# Designing a minibinder for a pyocin S6 immunity protein

How can a small protein grip a surface that mixes exposed strand backbone, hydrophobic patches and acidic side chains? Polar groups that give up water on binding need new partners, and nonpolar groups need a close fit. This is the problem posed by the target, a pyocin S6 family toxin immunity protein from the Pseudomonas syringae group.

Target sequence: MAERHRNTVEVIFLSISGFYSDSWDDSLQYEGDITQELEPGVLAAMGWASMQHVPPDEHILTADQVKAVMKILGDPVRNDLVYYIGASVKRIPLPS

Starting binder, 83 residues: NPFGNGKPFGLDAIIDFSFEKLRERGIDAKEALKISQPSHVGDVVRFRVRVLAKSGDEYYVVIDVRILSPTEVDWELVSIQKK

This is the structural model for those sequences.
Amino acid sequence: MAERHRNTVEVIFLSISGFYSDSWDDSLQYEGDITQELEPGVLAAMGWASMQHVPPDEHILTADQVKAVMKILGDPVRNDLVYYIGASVKRIPLPS
Amino acid sequence: NPFGNGKPFGLDAIIDFSFEKLRERGIDAKEALKISQPSHVGDVVRFRVRVLAKSGDEYYVVIDVRILSPTEVDWELVSIQKK
Repeated sequence: MAERHRNTVEVIFLSISGFYSDSWDDSLQYEGDITQELEPGVLAAMGWASMQHVPPDEHILTADQVKAVMKILGDPVRNDLVYYIGASVKRIPLPS
Repeated sequence: NPFGNGKPFGLDAIIDFSFEKLRERGIDAKEALKISQPSHVGDVVRFRVRVLAKSGDEYYVVIDVRILSPTEVDWELVSIQKK
């Protein structure tokens, strides 16, 4: 295991998740990570000017927002899910 | 760090806890691929960590972190879901 924080950078990106709206099953049913290429279109669909305007907590999508975002991702909308969007983080190795 | 700013824990602690819980179940973690944005319910913050295991399988580890004070938290494993 690499040393803590050594040789990595944290990248913040948008991610959409889907969960059953009316079920005891709380497992993740849909995951869509927003690539840097698609990020501007998704921000626009949410009415956010930039990543700096993304709310700090997960944000529920309206039906119209789900439709717009899933069209950008090329994935079908599931009417049995509630969708959330927000910032996620990943660590990427730095080329030295 | 948007996940640890102003909190008594950071990304390393979240990742370490997830790896520990997987190891207790016989799963050797290789890499944390993603830490999802937190959701807040009262003094509890919930994280979802997507982990790549050495086997090549991926897991979602759901963790609750209860904020007890500015310097003290309580960790709880909520679930592990194989992707």

All structures and outcomes here are computed, so they are plausible but untested predictions. Each variant carries one mutation in the binder and is compared with the template, the best design so far.

## The binder's first strand

Binder Lys34 packs against target Phe13 and Ser88, hydrogen-bonds to Ser15 and forms salt bridges with Glu31 and Asp33. Suppose we mutate Lys34 to Tyr: is binding predicted to drop? Yes, sharply. The model cannot place the binder with confidence, so no new contacts can be described. Losing a positive charge beside two carboxylates is a plausible cause.

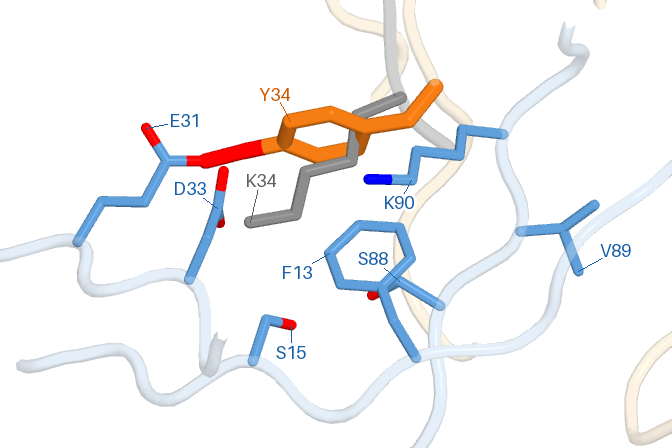
Lys34 to Tyr, with the old side chain in gray, the new in orange, and target residues including Phe13, Glu31 and Asp33 in blue. The close-ups each come from a single predicted structure, whose polar contacts are dashed; the text goes by what most predictions agree on, which may be fewer bonds.

Binder Leu33 only grazes target Lys90. Does Leu33 to Val help or hurt predicted binding? It helps, and this variant becomes the template. Valine just brushes target Val89 and Lys90. Elsewhere, binder Gln37 gains a backbone hydrogen bond with target Glu58, and binder Arg48 trades packing on target Phe19 for a salt bridge to Glu58, while binder His40 loses a hydrogen bond to target Asp57. Valine favors strand geometry and may help align this edge.

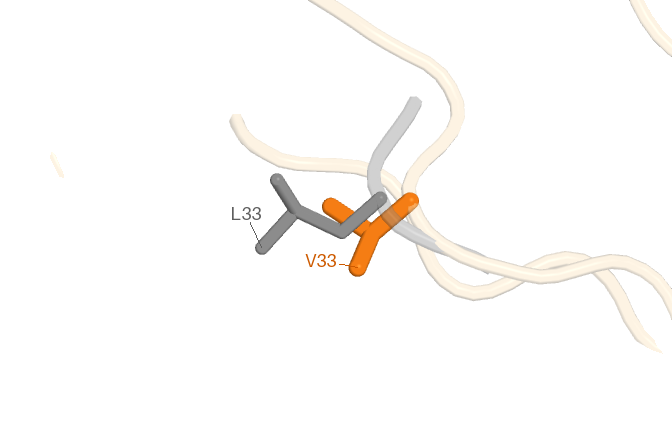
Leu33 to Val, with no target residue near enough to draw.

Binder Ser36 hydrogen-bonds to target Ser88. Should we expect Ser36 to Glu to boost binding? No, expect a large decline. The new carboxylate lies near target Glu31 and Glu58, and binder Gln37 loses its hydrogen bonds to target Asp57 and Glu58. Repulsion between like charges probably disturbs the pairing.

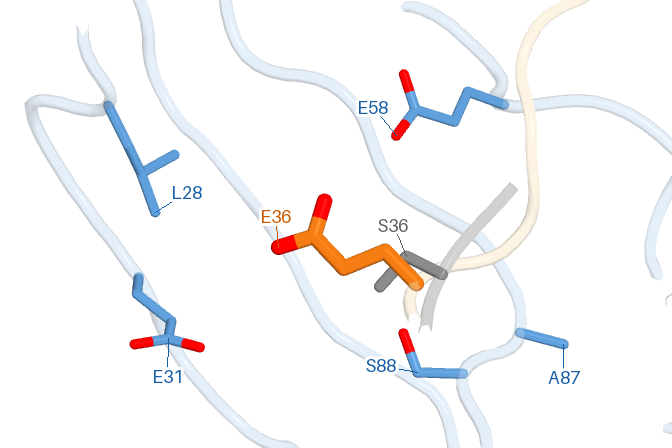
Ser36 to Glu, near target Glu31, Glu58 and Ser88.

Binder Pro38 packs against target Glu58 and shares a backbone hydrogen bond with it. Does predicted binding survive Pro38 to Leu intact? Yes, and it improves, so Leu38 joins Val33 in the template. Leucine keeps both contacts. Binder Gln81 gains a hydrogen bond to target Asp26, while target Asp33 loses packing from binder Lys34 and a salt bridge from binder Arg50. These contacts do not clearly explain the gain, but removing proline's ring may let the strand relax.

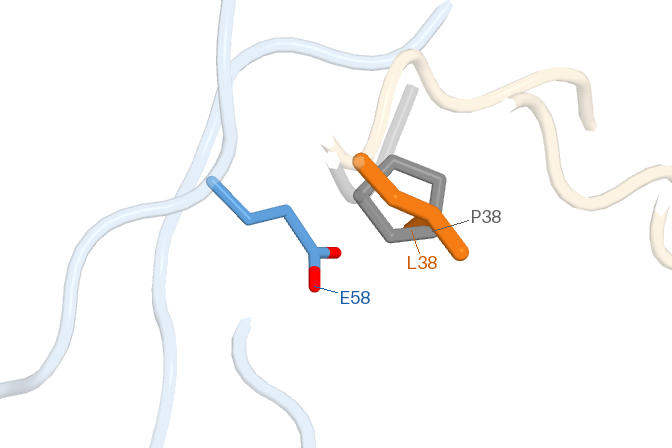
Pro38 to Leu, beside target Glu58.

Binder Lys34 still reaches target Phe13, Ser15, Glu31, Asp33 and Ser88. Assume we mutate Lys34 to Thr: is binding predicted to drop? Yes, steeply. Threonine retains only the packing on Phe13, and binder Arg50 regaining its salt bridge to target Asp33 does not compensate. This short, neutral side chain appears to lack both the reach and the charge needed.

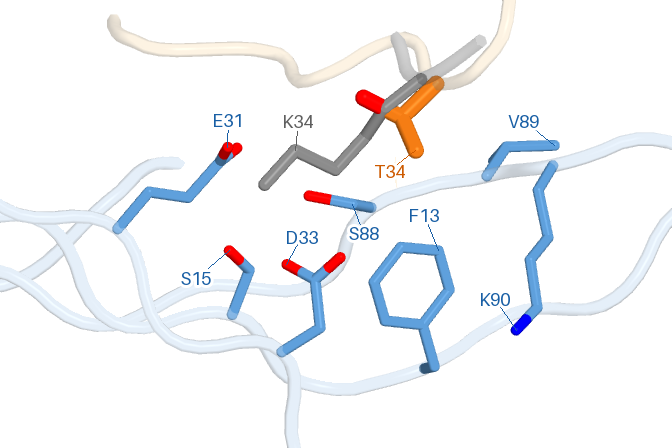
Lys34 to Thr, with target Phe13, Ser15, Glu31 and Asp33.

Does Lys34 to Gln, which puts a long, neutral side chain among the same partners, help or hurt? It is predicted to hurt badly. Glutamine keeps the packing on target Phe13 and Ser88 and the hydrogen bond to Ser15, and adds one to Ser88. Only the salt bridges disappear, which strongly suggests that the positive charge matters.

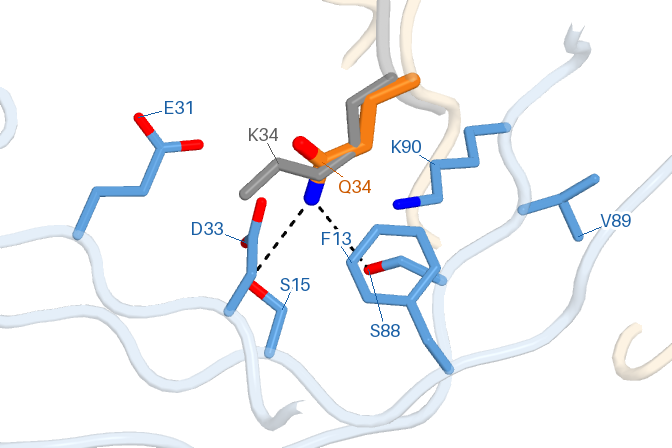
Lys34 to Gln, with target Ser15, Glu31, Asp33 and Ser88.

## Across the binder's sheet and helix

Binder Tyr60, on the third strand, packs against target Leu28 and Glu31 and hydrogen-bonds to Glu31. Should we expect Tyr60 to Ala to boost binding? No, expect a decline. Alanine makes no lasting target contact, and binder Arg50 stops packing on target Glu31. Tyrosine probably suits this mixed patch because its ring covers nonpolar surface while its hydroxyl meets a carboxylate.

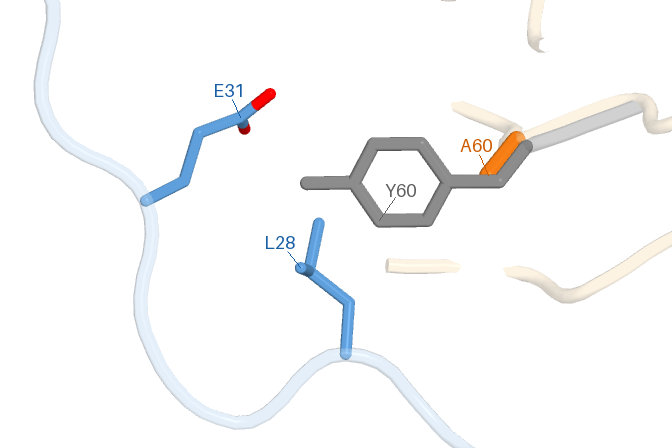
Tyr60 to Ala, facing target Leu28 and Glu31.

Binder Val45, on the second strand, has no steady contact with the target. Does predicted binding survive Val45 to Ile intact? Yes, it is essentially unchanged, and the template keeps valine. Isoleucine also stays clear of the target, although binder Pro2 loses its packing on target Val89. A conservative swap away from the contact surface seems to matter little.

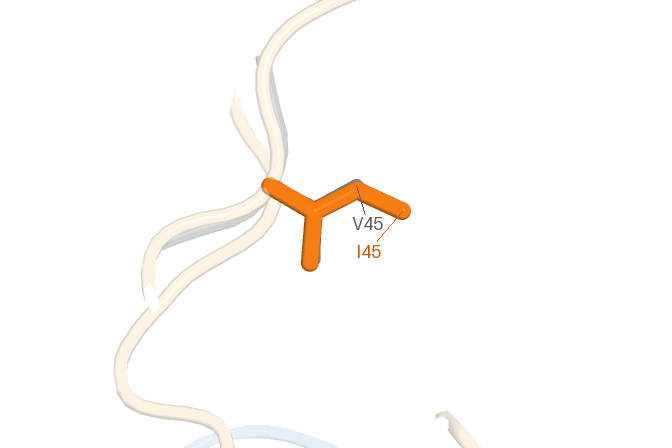
Val45 to Ile, with no target residue within drawing range.

The template now has Val33 and Leu38, with Lys34 still paired to target Glu31 and Asp33. If Lys34 to Tyr is introduced in this setting, is binding predicted to drop? Yes, by a wide margin. This time the model places the tyrosine, which packs on target Phe13, Glu31, Ser88 and Lys90 and hydrogen-bonds to Glu31. Broad packing apparently cannot replace the salt bridges.

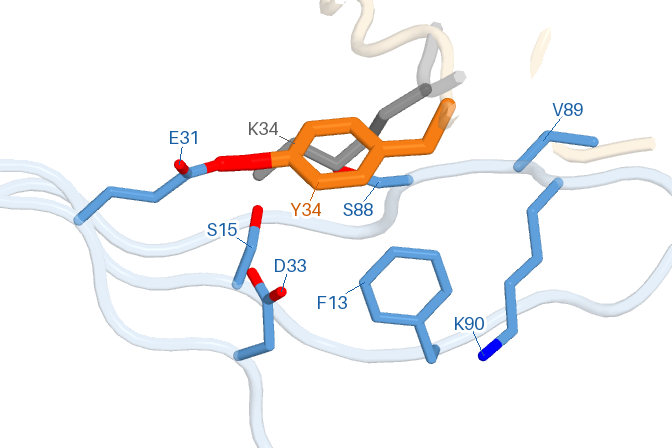
Lys34 to Tyr, with target Phe13, Glu31, Ser88 and Lys90.

Binder Asp16, in the first helix, holds no lasting target contact. Does Asp16 to Asn help or hurt? Neither, in the prediction, and the template is unchanged. Asparagine barely reaches target Glu3, suggesting that the lost charge was doing little for the interface.

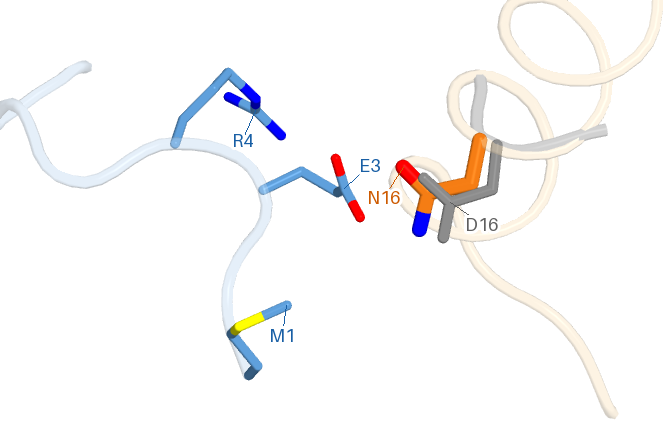
Asp16 to Asn, near target Met1, Glu3 and Arg4.

Binder Leu38 rests against target Glu58 and shares a backbone hydrogen bond with it. Should we expect Leu38 to Ile to boost binding? No, expect no real change, so leucine stays. Isoleucine loses the packing but keeps the hydrogen bond. The backbone seems to matter more here than the exact shape of the side chain.

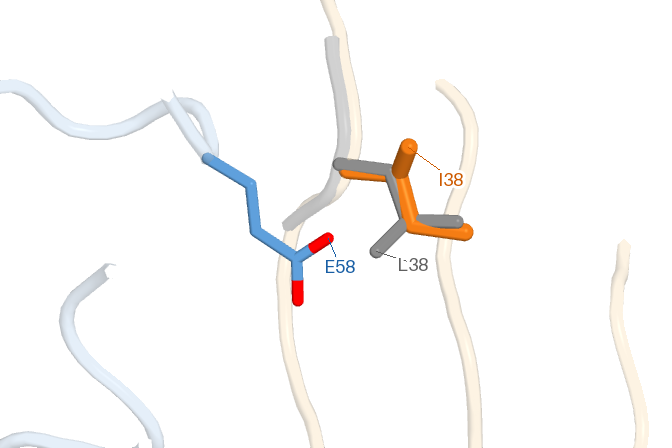
Leu38 to Ile, beside target Glu58.

Binder Arg48, on the second strand, forms a salt bridge with target Glu58. Does predicted binding survive Arg48 to Ile intact? No, it weakens greatly. Isoleucine packs on target Leu28, and binder Leu38 now contacts target Phe19, losing its packing and backbone bond with Glu58. Binder His40 also loses a backbone hydrogen bond to target Asp57. The arginine probably helps hold this acidic loop against the binder's first strand.

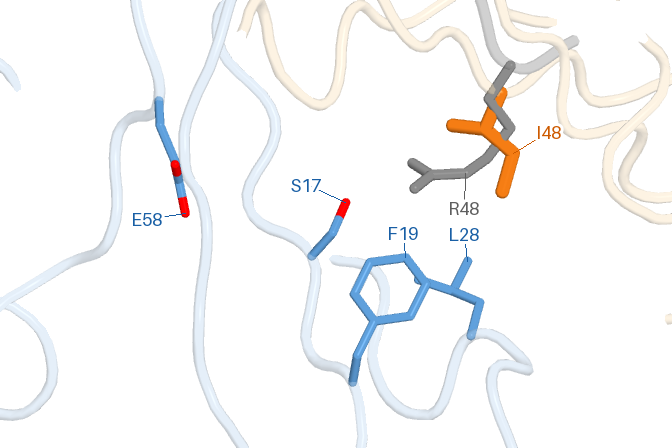
Arg48 to Ile, with target Phe19, Leu28 and Glu58.

## The strand pairing and its surroundings

Binder Ile35 forms a backbone hydrogen bond with target Val89. Assume we mutate Ile35 to Asp: is binding predicted to drop? Yes, heavily. No reliable bound arrangement emerges, so the cause is uncertain. Aspartate is a poor strand former, and it may also put a charge where a nonpolar side chain supports the pairing.

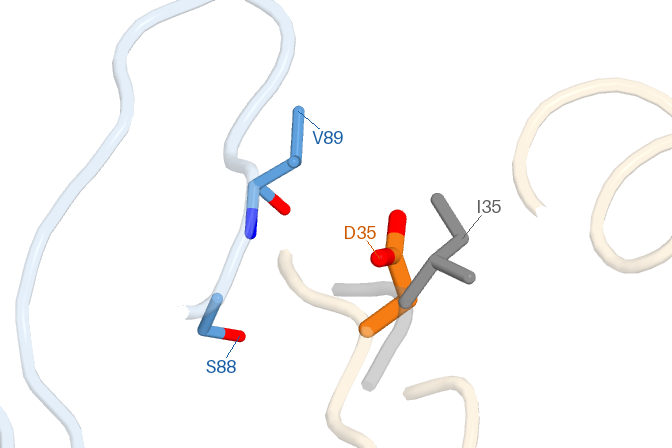
Ile35 to Asp, next to target Ser88 and Val89.

Binder Ser36 still hydrogen-bonds to target Ser88. Does Ser36 to Met help or hurt? Neither: predicted binding holds level, and serine stays. Methionine loses the hydrogen bond but packs against target Ser15, Glu58, Gly86, Ala87 and Ser88. Its flexible, uncharged chain may fit well enough to repay the loss.

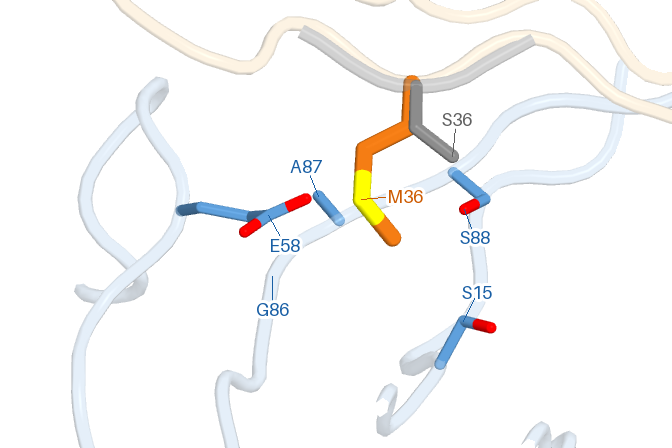
Ser36 to Met, with target Ser15, Glu58, Gly86, Ala87 and Ser88.

Binder Ser39 lightly touches target Asp57. Should we expect Ser39 to Lys to boost binding? No, expect little change, and the mutation is not carried forward. Lysine likewise only skims Asp57 and forms no salt bridge. A nearby opposite charge seems to add little unless the two groups actually pair.

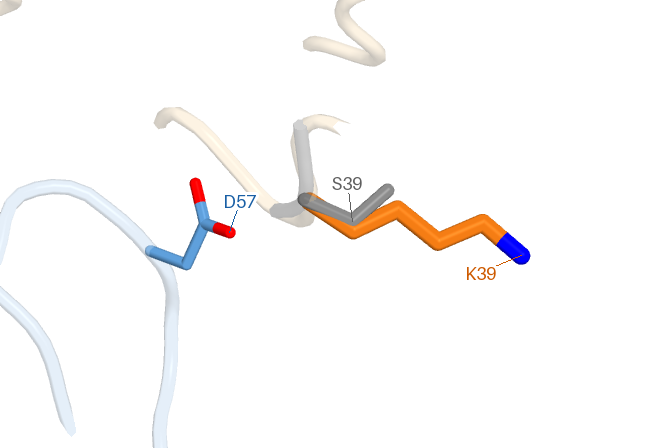
Ser39 to Lys, near target Asp57.

Binder Phe19, in the first helix, touched target Met1 in the starting design but has no steady contact in the template. Does predicted binding survive Phe19 to Ile intact? Yes, it stays about the same, and phenylalanine is retained. Isoleucine makes no steady contact either, so the interface probably does not depend on this ring.

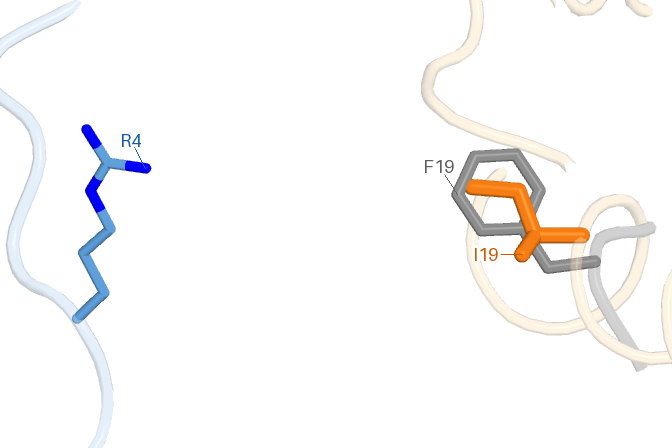
Phe19 to Ile on the binder, with target Arg4.

Binder Asp16 remains without a steady partner on the target. If we mutate Asp16 to Gln, is binding predicted to drop? No, it is predicted to stay level, and the template stands. The longer amide finds no lasting contact. Together with asparagine, it suggests a tolerant position at the margin of the interface.

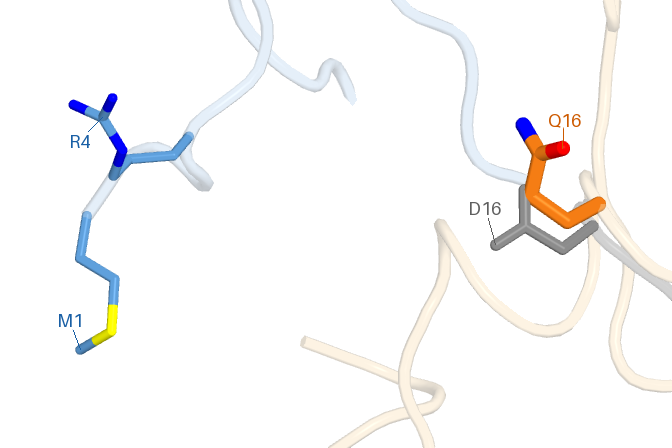
Asp16 to Gln, near target Met1 and Arg4.

Does Ser36 to Leu, replacing the side chain that hydrogen-bonds to target Ser88, help or hurt? It is predicted to hurt. Leucine packs on target Glu58 and Ser88, but binder Arg48 exchanges its salt bridge to Glu58 for a hydrogen bond to target Ser17, and binder Lys34 stops packing on Ser88. Since methionine is tolerated, size alone is an unlikely cause. Leucine's branched shape may crowd its neighbors.

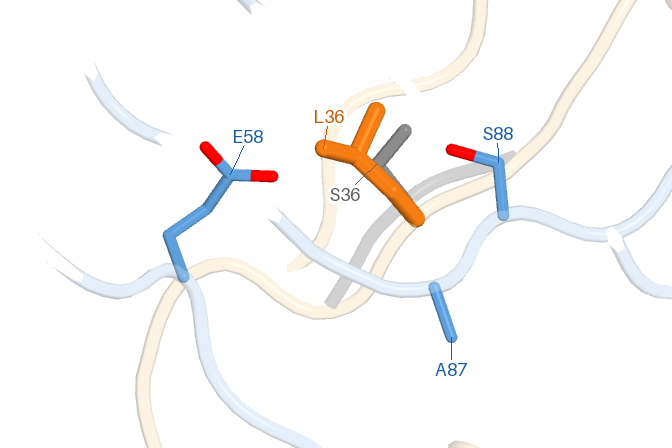
Ser36 to Leu, with target Glu58, Ala87 and Ser88.

Binder Pro2, in the N-terminal loop, packs against target Ile12 and Val89. Should we expect Pro2 to Gly to boost binding? No, expect no appreciable change, so proline stays. Glycine keeps neither contact, which suggests that this peripheral packing contributes little.

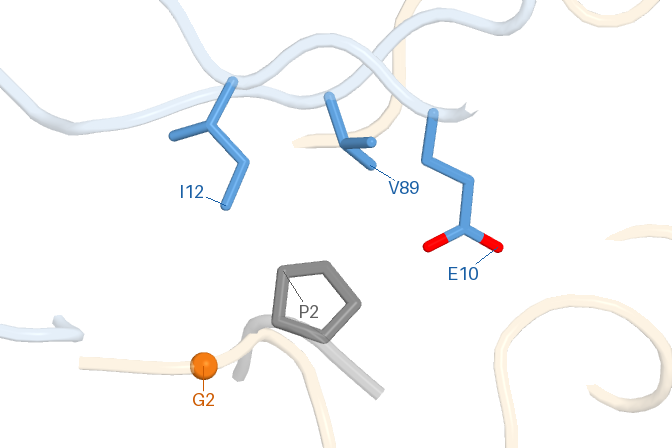
Pro2 to Gly, near target Glu10, Ile12 and Val89.

## What this target wants

The best design combines Leu33 to Val with Pro38 to Leu. It is predicted to bind far better than the starting design, and its interface is modelled with confidence.

Final binder: NPFGNGKPFGLDAIIDFSFEKLRERGIDAKEAVKISQLSHVGDVVRFRVRVLAKSGDEYYVVIDVRILSPTEVDWELVSIQKK

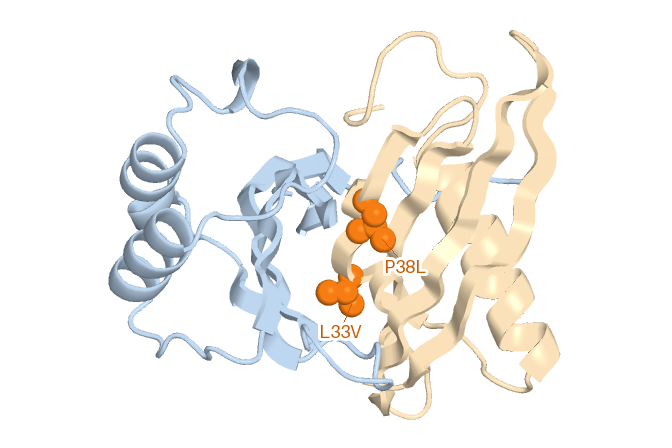
The final complex, with the target in pale blue, the binder in pale orange and the side chains that differ from the start as orange spheres.

The predictions favor a binder whose first strand pairs backbone to backbone with the target, from binder Ile35 to target Val89 and from binder Gln37 and Leu38 to target Glu58. Along that strand they favor valine at 33, isoleucine at 35, and leucine or isoleucine over proline at 38. Binder position 36 suits a small polar serine or a flexible methionine.

They also favor positive charges that reach the target's acids: binder Lys34 for target Glu31 and Asp33, and binder Arg48 for target Glu58. Binder Tyr60 adds a ring and a hydroxyl suited to target Leu28 and Glu31. Binder positions 2, 16, 19, 39 and 45 tolerate the mutations tried, with no predicted gain.

The changes to avoid, according to the model, are neutral side chains in place of Lys34 or Arg48, acids at 35 or 36, leucine at 36, and trimming Tyr60 to alanine. Extra packing does not appear to make up for a lost salt bridge at the center of this site.